# Shaping a minibinder against an Iodobacter N-acetyltransferase

A histidine sits in a loop of this N-acetyltransferase from Iodobacter, followed by a leucine and a glutamate, with several strands nearby. Our starting point is a 63-residue minibinder with three helices. All structures and binding outcomes here are computed, not measured.

Target sequence (possibly one domain of the protein): MRVEFKKIDVQCDFDLCLKFRKDAYLCSFHTLDSFTEFVGVDGADYHHKILSRIDDPQWGYFHVYSEGQIIGQIEFKTYSHLEQTGYVHLFYLAPEYRGKGYFKLLNQFVITRLQAASCVAAVLALGRENRAAMEAYQKNGWLMQGAKNERSDYWIHHLSSQSGVVLQACSYSG

Starting binder: SNKEKFKKASKKEWREFKEKLKKASPGKQRAAEKEWRRKLRALAKKYGMSRSQLIIVVARLSD

The predicted pose of the binder on its target:
Amino acid sequence: MRVEFKKIDVQCDFDLCLKFRKDAYLCSFHTLDSFTEFVGVDGADYHHKILSRIDDPQWGYFHVYSEGQIIGQIEFKTYSHLEQTGYVHLFYLAPEYRGKGYFKLLNQFVITRLQAASCVAAVLALGRENRAAMEAYQKNGWLMQGAKNERSDYWIHHLSSQSGVVLQACSYSG
Amino acid sequence: SNKEKFKKASKKEWREFKEKLKKASPGKQRAAEKEWRRKLRALAKKYGMSRSQLIIVVARLSD
Repeated sequence: MRVEFKKIDVQCDFDLCLKFRKDAYLCSFHTLDSFTEFVGVDGADYHHKILSRIDDPQWGYFHVYSEGQIIGQIEFKTYSHLEQTGYVHLFYLAPEYRGKGYFKLLNQFVITRLQAASCVAAVLALGRENRAAMEAYQKNGWLMQGAKNERSDYWIHHLSSQSGVVLQACSYSG
Repeated sequence: SNKEKFKKASKKEWREFKEKLKKASPGKQRAAEKEWRRKLRALAKKYGMSRSQLIIVVARLSD
């Protein structure tokens, strides 16, 4: 089982990014009722966000490839307004690649990138009805910490530390 | 409770920090962020907040 991580080609692959975000939203909330508020009309707000960040080394926007096919997507930042704390906005695997051990590879990639940026912790938000993601996160060292809102919780991963680290906090996704 | 006092004080400091960032040159933005982190750490110590509680409060404020 091998995967590659490549920076998203926004010009060529944005429609796939939007498709993945739509499916991720359905997995978390079982509805698309507020999806347009999240991404904008035809995904325009999401498209602008990716374009503004894709060349910033503090942001990660990657497609996950297996045997030449895009099987998933990762979005994260290596900084926050709290010292040395990253934020993961998306872990996504296409349905046929779920429950097969691929998530461990995505998780390790992100942890390695966060550690290289001197992070000692990471945060994500997950909808409570996404049981498969909850199980995958628990198996890979994420700990549920408390409610973000009525439908979602925050989860924290405590990274294997570099000694003498400084803390930094910030959040992107809402 | 201490948790509610921390949340309220942190929200106040966040608002002041955001106002400073809005008006600041790049050099002053770094200084404002450093001051914000110092104040937040002091509040966490004052009210006995864990690192995880600090992370979650900041994540919520930043959303």

Each candidate makes a few swaps in the baseline, the best design so far. Swaps always refer to the binder. At the outset, the model cannot place the binder on the target with confidence.

## 1. F17Q and D63Q

The F17Q/D63Q variant is predicted to be a weaker binder than the baseline. It removes an aromatic ring from helix 1 and a negative side chain from the tail. Neither design docks convincingly, so contacts cannot explain the difference.

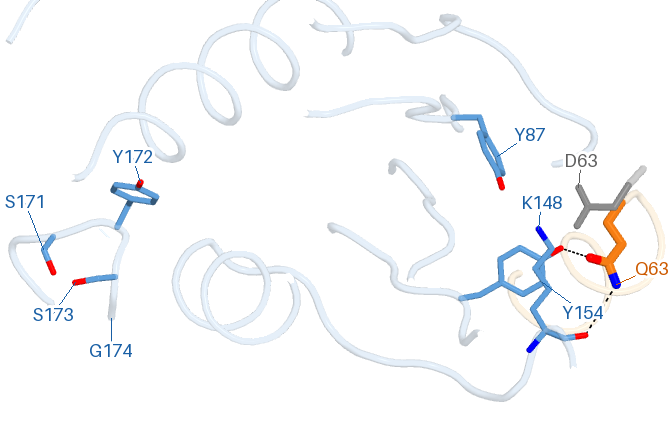
D63Q near target Y87, K148 and Y154, with the old side chain gray, the new one orange and target residues blue. The close-ups each come from a single predicted structure, whose polar contacts are dashed; the text counts only contacts that most of the models share.

## 2. K11E and R51L

The short version for K11E with R51L: worse predicted binding. Helix 1 has a charge reversed and helix 3 trades arginine for a hydrophobe. There is still no reliable pose to interpret, and the starting design remains the baseline.

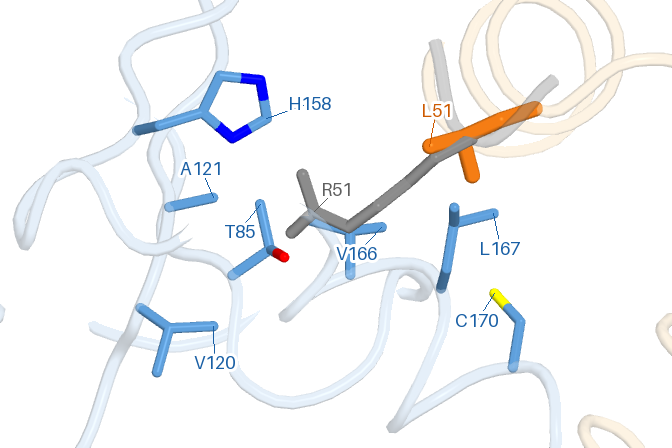
R51L near target T85, V120, A121 and H158.

## 3. R37Q and S50T

Against this target, the R37Q/S50T variant is a far better binder in the model. A defined pose appears. Q37, in helix 2, hydrogen-bonds to the backbone of target H81 and E83 and rests against L82 and E83. T50, in a loop, makes no lasting contact. An amide suits exposed backbone, so Q37 is the likelier cause, though it is not tested alone. Both swaps enter the baseline.

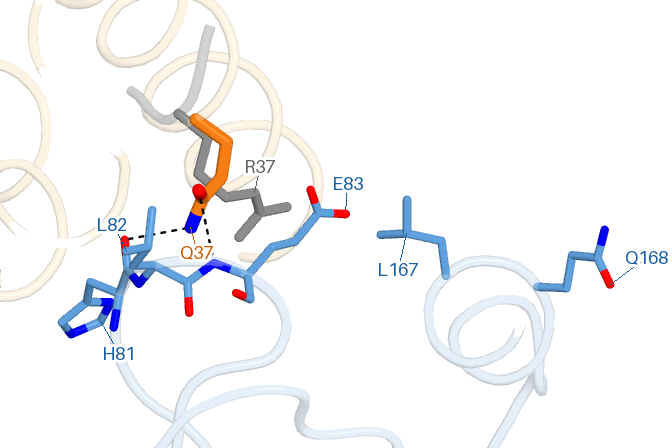
R37Q beside target H81, L82 and E83.

## 4. L21V and L54K

The L21V/L54K variant is predicted to bind much more weakly than the baseline. L21, in helix 1, has no persistent contact, whereas L54, in helix 3, lies against target L82. The pose becomes uncertain, plausibly because a charged lysine is a poor partner for that leucine.

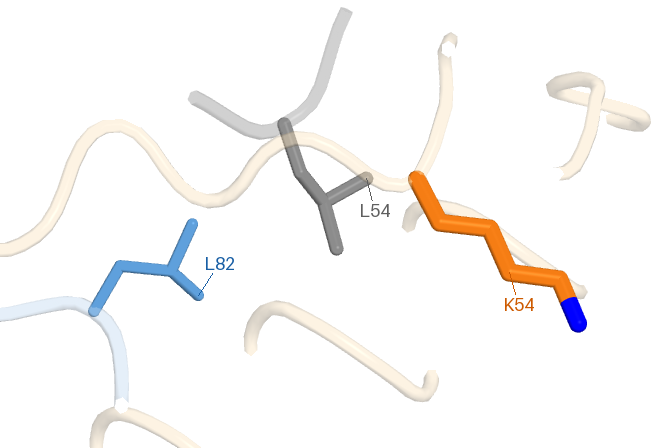
L54K beside target L82.

## 5. F17L and K18M

For F17L with K18M, expect much worse binding. In helix 1, F17 leans on target H81, while K18 holds no steady contact. The candidate no longer docks reliably. Leucine keeps the hydrophobicity but may miss the flat face that phenylalanine offers a histidine.

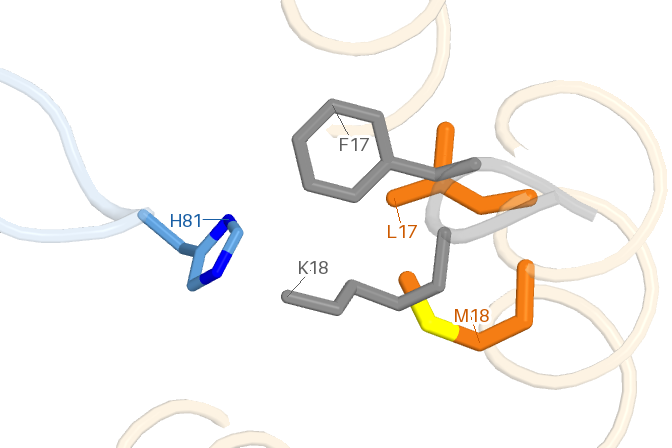
F17L and K18M, with target H81.

## 6. F17H, Q37G, V58L and D63F

With F17H, Q37G, V58L and D63F, the design is modelled as a far worse binder. Every swap alters a contact: F17 with target H81, Q37 with the loop backbone, helix 3's V58 with H81 and L82, and D63's salt bridge to K148 and hydrogen bond to Y154. No dependable pose remains, and the blame cannot be divided.

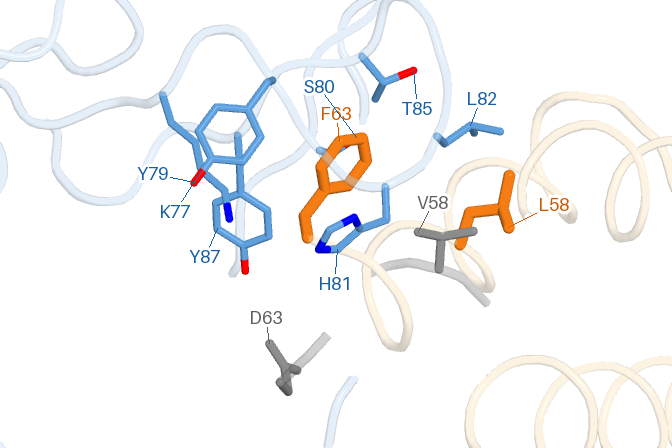
D63F and V58L, with target residues including H81, L82 and Y87.

## 7. R41K and A59M

The R41K/A59M variant is predicted to be a stronger binder than the baseline. K41, in helix 2, preserves the salt bridge to target E83. In helix 3, A59 touches only Y154; methionine also reaches L82, Y87 and V123, and its backbone hydrogen-bonds to Y154.

Elsewhere, binder S52 gains a hydrogen bond to target Q145, while Q37 and L54 slip off L82. The broader hydrophobic contact may help, but the swaps are not separated. Both carry forward.

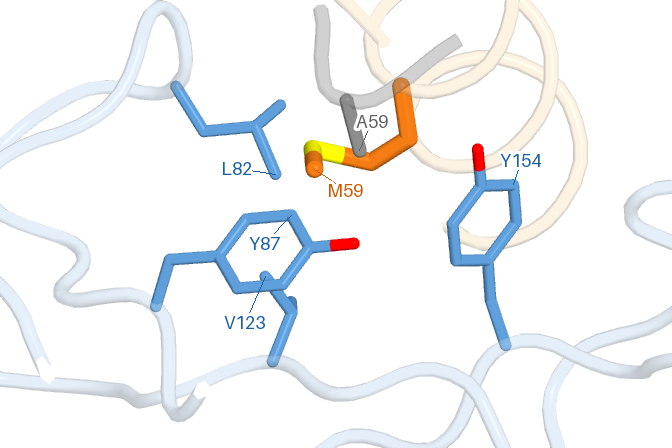
A59M among target L82, Y87, V123 and Y154.

## 8. A32L and M59A

In brief, A32L with M59A gives much worse predicted binding. Alanine gives up methionine's reach, and the pose is no longer secure. Yet A59 docked well enough before, so the added bulk at position 32, a helix 2 site without steady target contact, may share responsibility.

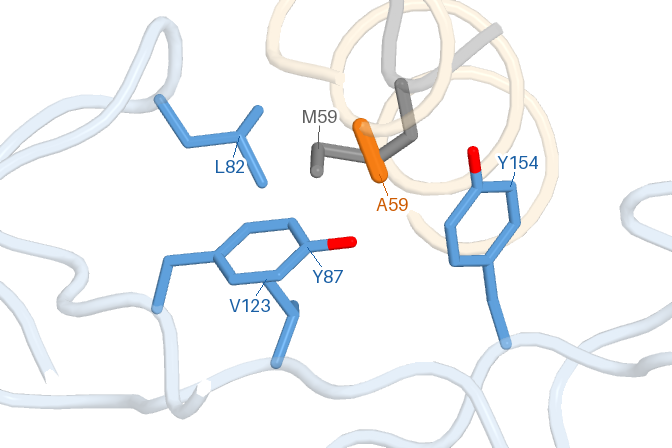
M59A among target L82, Y87, V123 and Y154.

## 9. F17E, L21Q, I55V and R60K

The candidate carrying F17E, L21Q, I55V and R60K is computed to be a far worse binder. It still docks, but E17 loses phenylalanine's contact with target H81, and Q21 stays clear of the target. In helix 3, V55 still meets L82, while K60 keeps arginine's hydrogen bond to the K148 backbone but drops the one to A147. Binder W36 also loses its bond to the H81 backbone. These losses probably add up.

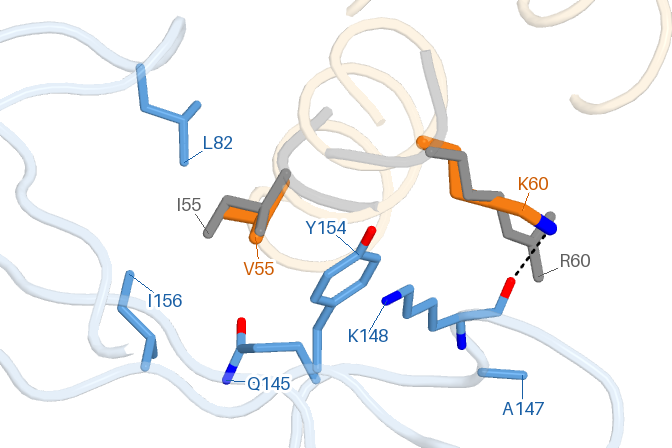
I55V and R60K, with target L82, A147, K148 and I156.

## 10. W14F, F17R, R51L and S52G

The W14F/F17R/R51L/S52G variant is expected to bind far more weakly than the baseline. Both helix 1 rings against target H81 change. In helix 3, R51 only grazes I156 and H158, but S52 supplies a hydrogen bond to Q145 that glycine's lack of a side chain may forfeit. The model cannot settle on a pose, perhaps because both patches are disturbed.

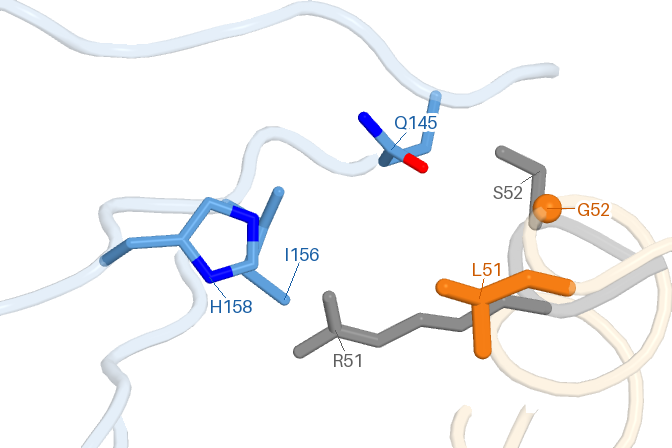
R51L and S52G near target Q145, I156 and H158.

## 11. S52G and S62D

The short version for S52G with S62D: much worse binding is predicted. S52 bonds to target Q145, and S62 sits against H81. Docking becomes unreliable. Glycine may loosen helix 3, and aspartate adds a charge next to binder D63; either could matter.

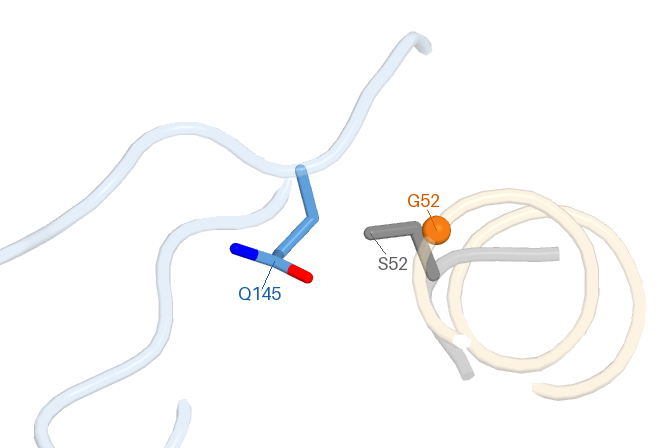
S52G beside target Q145.

## 12. V58E and M59N

Against this target, V58E with M59N makes a far worse binder in the model. V58 covers target H81 and L82, and M59 covers L82, Y87, V123 and Y154. The candidate has no trustworthy pose, probably because polar groups are costly to bury on this largely hydrophobic surface.

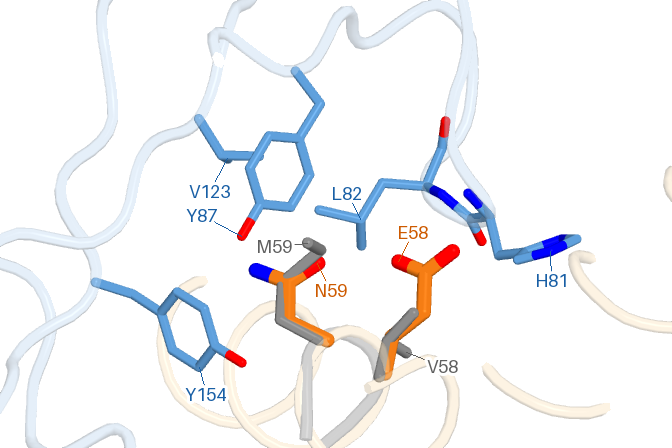
M59N and V58E, with target H81, L82, Y87, V123 and Y154.

## 13. E19R, Q37N, R51Y and M59A

The E19R/Q37N/R51Y/M59A variant is predicted to be a stronger binder than the baseline. Where Q37 now only rests on target E83, the shorter N37 also restores the hydrogen bonds to the H81 and E83 backbone. Y51 brushes E83, T85, V120, A121 and H158, while R19, in helix 1, has no steady contact, like the glutamate it replaces.

A59 retreats to Y154 alone, but binder L54 returns to target L82, I56 meets I156 and R60 lies against Y154. The S52–Q145 and R60–K148 hydrogen bonds go. Methionine is evidently dispensable in this setting, and the restored loop bonds may explain the gain. All four swaps join the baseline.

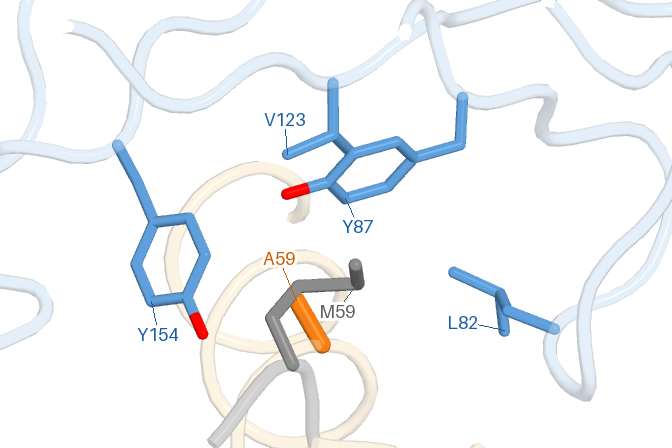
M59A, with target L82, Y87, V123 and Y154.

## 14. E33K and Y51F

For E33K with Y51F, expect much worse binding. E33, in helix 2, hydrogen-bonds to target H81, and lysine cannot accept such a bond. Y51 makes only light contacts and loses just its hydroxyl. The charge reversal therefore seems the likelier reason that docking turns uncertain.

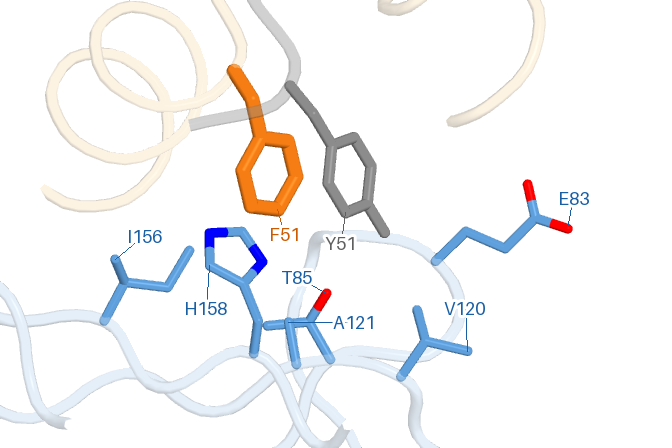
Y51F near target E83, T85, V120, A121 and H158.

## 15. L21S, P26E, W36F and N37Q

With L21S, P26E, W36F and N37Q, the design is modelled as a far worse binder. S21 loses a faint touch on target H81, and position 26, in helix 2, stays out of contact. Further along that helix, F36 lacks tryptophan's ring NH and loses the hydrogen bond to the H81 backbone.

Q37 lies along the loop without asparagine's hydrogen bonds, although glutamine made them in candidate 3, so context appears to matter. A new bond from binder Y51 to target T85 does not compensate.

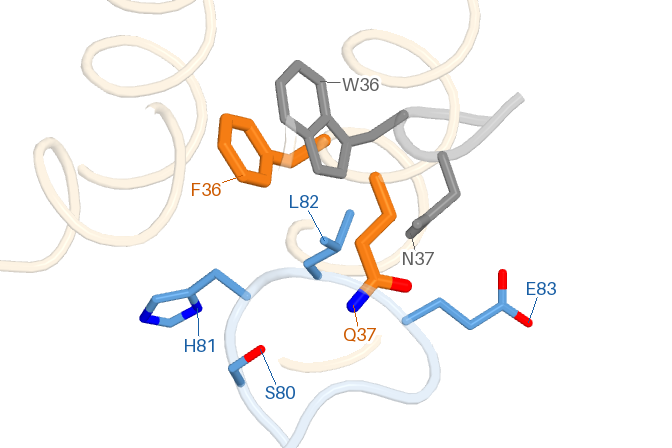
N37Q and W36F along target S80, H81, L82 and E83.

## 16. W36T, N37V, V58T and A59M

The W36T/N37V/V58T/A59M variant is predicted to bind much more weakly than the baseline. T58 keeps valine's contacts and M59 regains its wide reach, but T36 and V37 make none of the hydrogen bonds to the target loop. The binder shifts, with W14 and F17 leaving target H81 and L54 leaving L82. Extra packing at position 59 apparently cannot replace the hold on the loop.

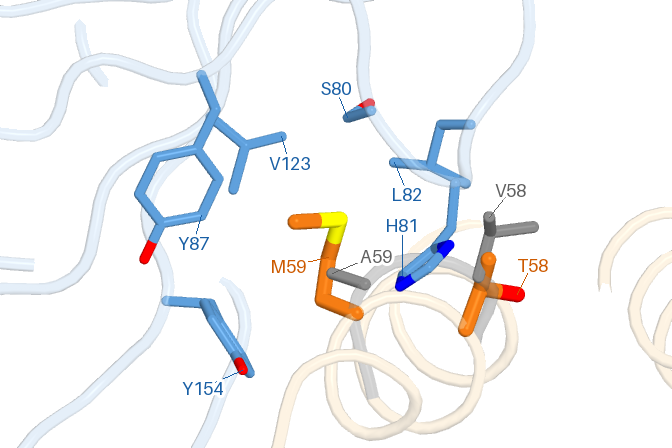
A59M and V58T, with target H81, L82, Y87, V123 and Y154.

## 17. R60K and D63R

In brief, R60K with D63R gives much worse predicted binding. R60 bonds to the backbone of target A147 and lies on Y154, while D63 pairs with K148. The pose becomes doubtful. Arginine at 63 would face a like charge, and K60 already missed the A147 bond in candidate 9.

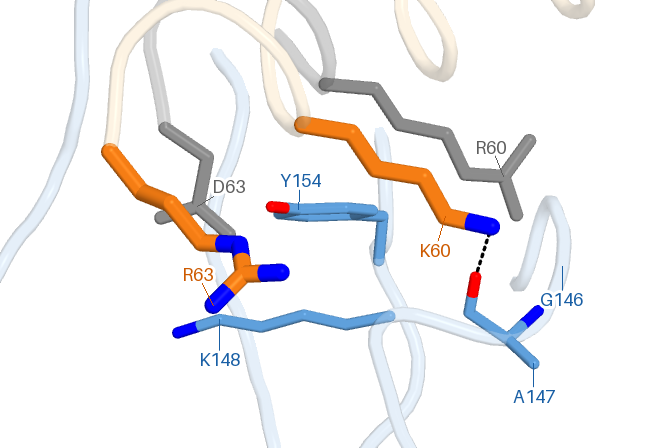
R60K and D63R near target A147, K148 and Y154.

## 18. W14N, F17Y, E33D and V58Y

The candidate carrying W14N, F17Y, E33D and V58Y is computed to be a far worse binder. All four original residues contact target H81. The swaps remove a ring, add a hydroxyl, shorten an acid and enlarge a small hydrophobe. No convincing pose survives, which suggests a close fit around the histidine without singling out any swap.

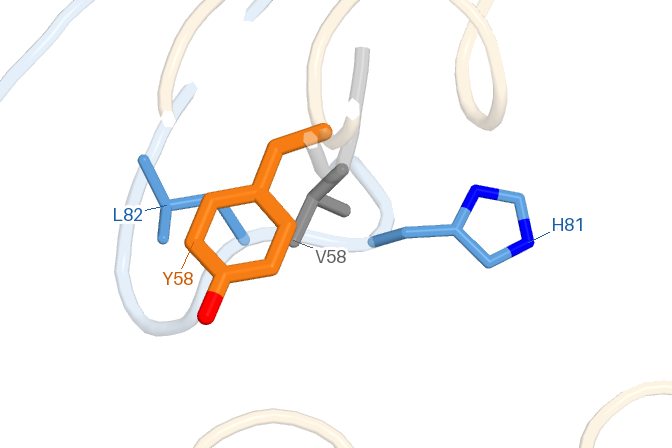
V58Y beside target H81 and L82.

## The resulting design

Candidate 13 is the overall best, with a confidently modelled interface and far better predicted binding than the start. Its net swaps are E19R, R37N, R41K, S50T and R51Y.

Final binder: SNKEKFKKASKKEWREFKRKLKKASPGKQRAAEKEWNRKLKALAKKYGMTYSQLIIVVARLSD

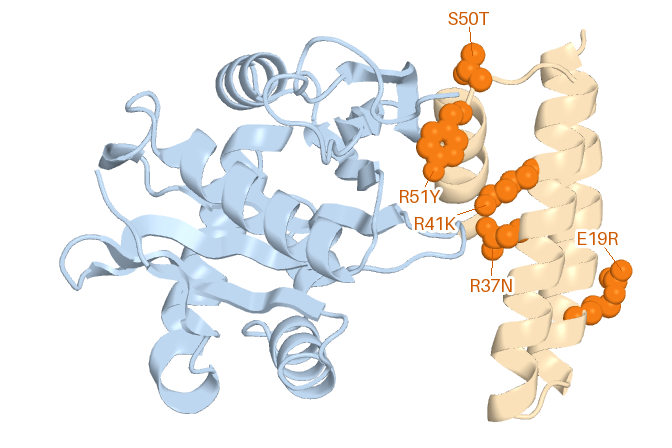
The final complex, with the target pale blue, the binder pale orange and side chains that differ from the start as orange spheres.

## What this target wants

The predictions favor surrounding the target's H81–E83 loop, bearing in mind that every swap was tested in company. On the binder, that means aromatic W14 and F17 against H81, E33 hydrogen-bonding to it, and W36 plus an amide at 37 bonding to the loop backbone. A positive residue at 41 pairs with E83.

Along helix 3, they favor hydrophobes at 54, 55 and 58 over target L82, and I56 against Q145, Y154 and I156. Alanine or methionine can serve at 59, depending on the rest of the design. Polar contacts complete the interface: binder S52 with target H158, R60 with the A147 backbone, and D63 with K148.

The predictions argue against stripping the rings around H81, giving up the loop's hydrogen bonds, placing charges against L82, putting glycine at 52, or reversing the charge at 33 or 63.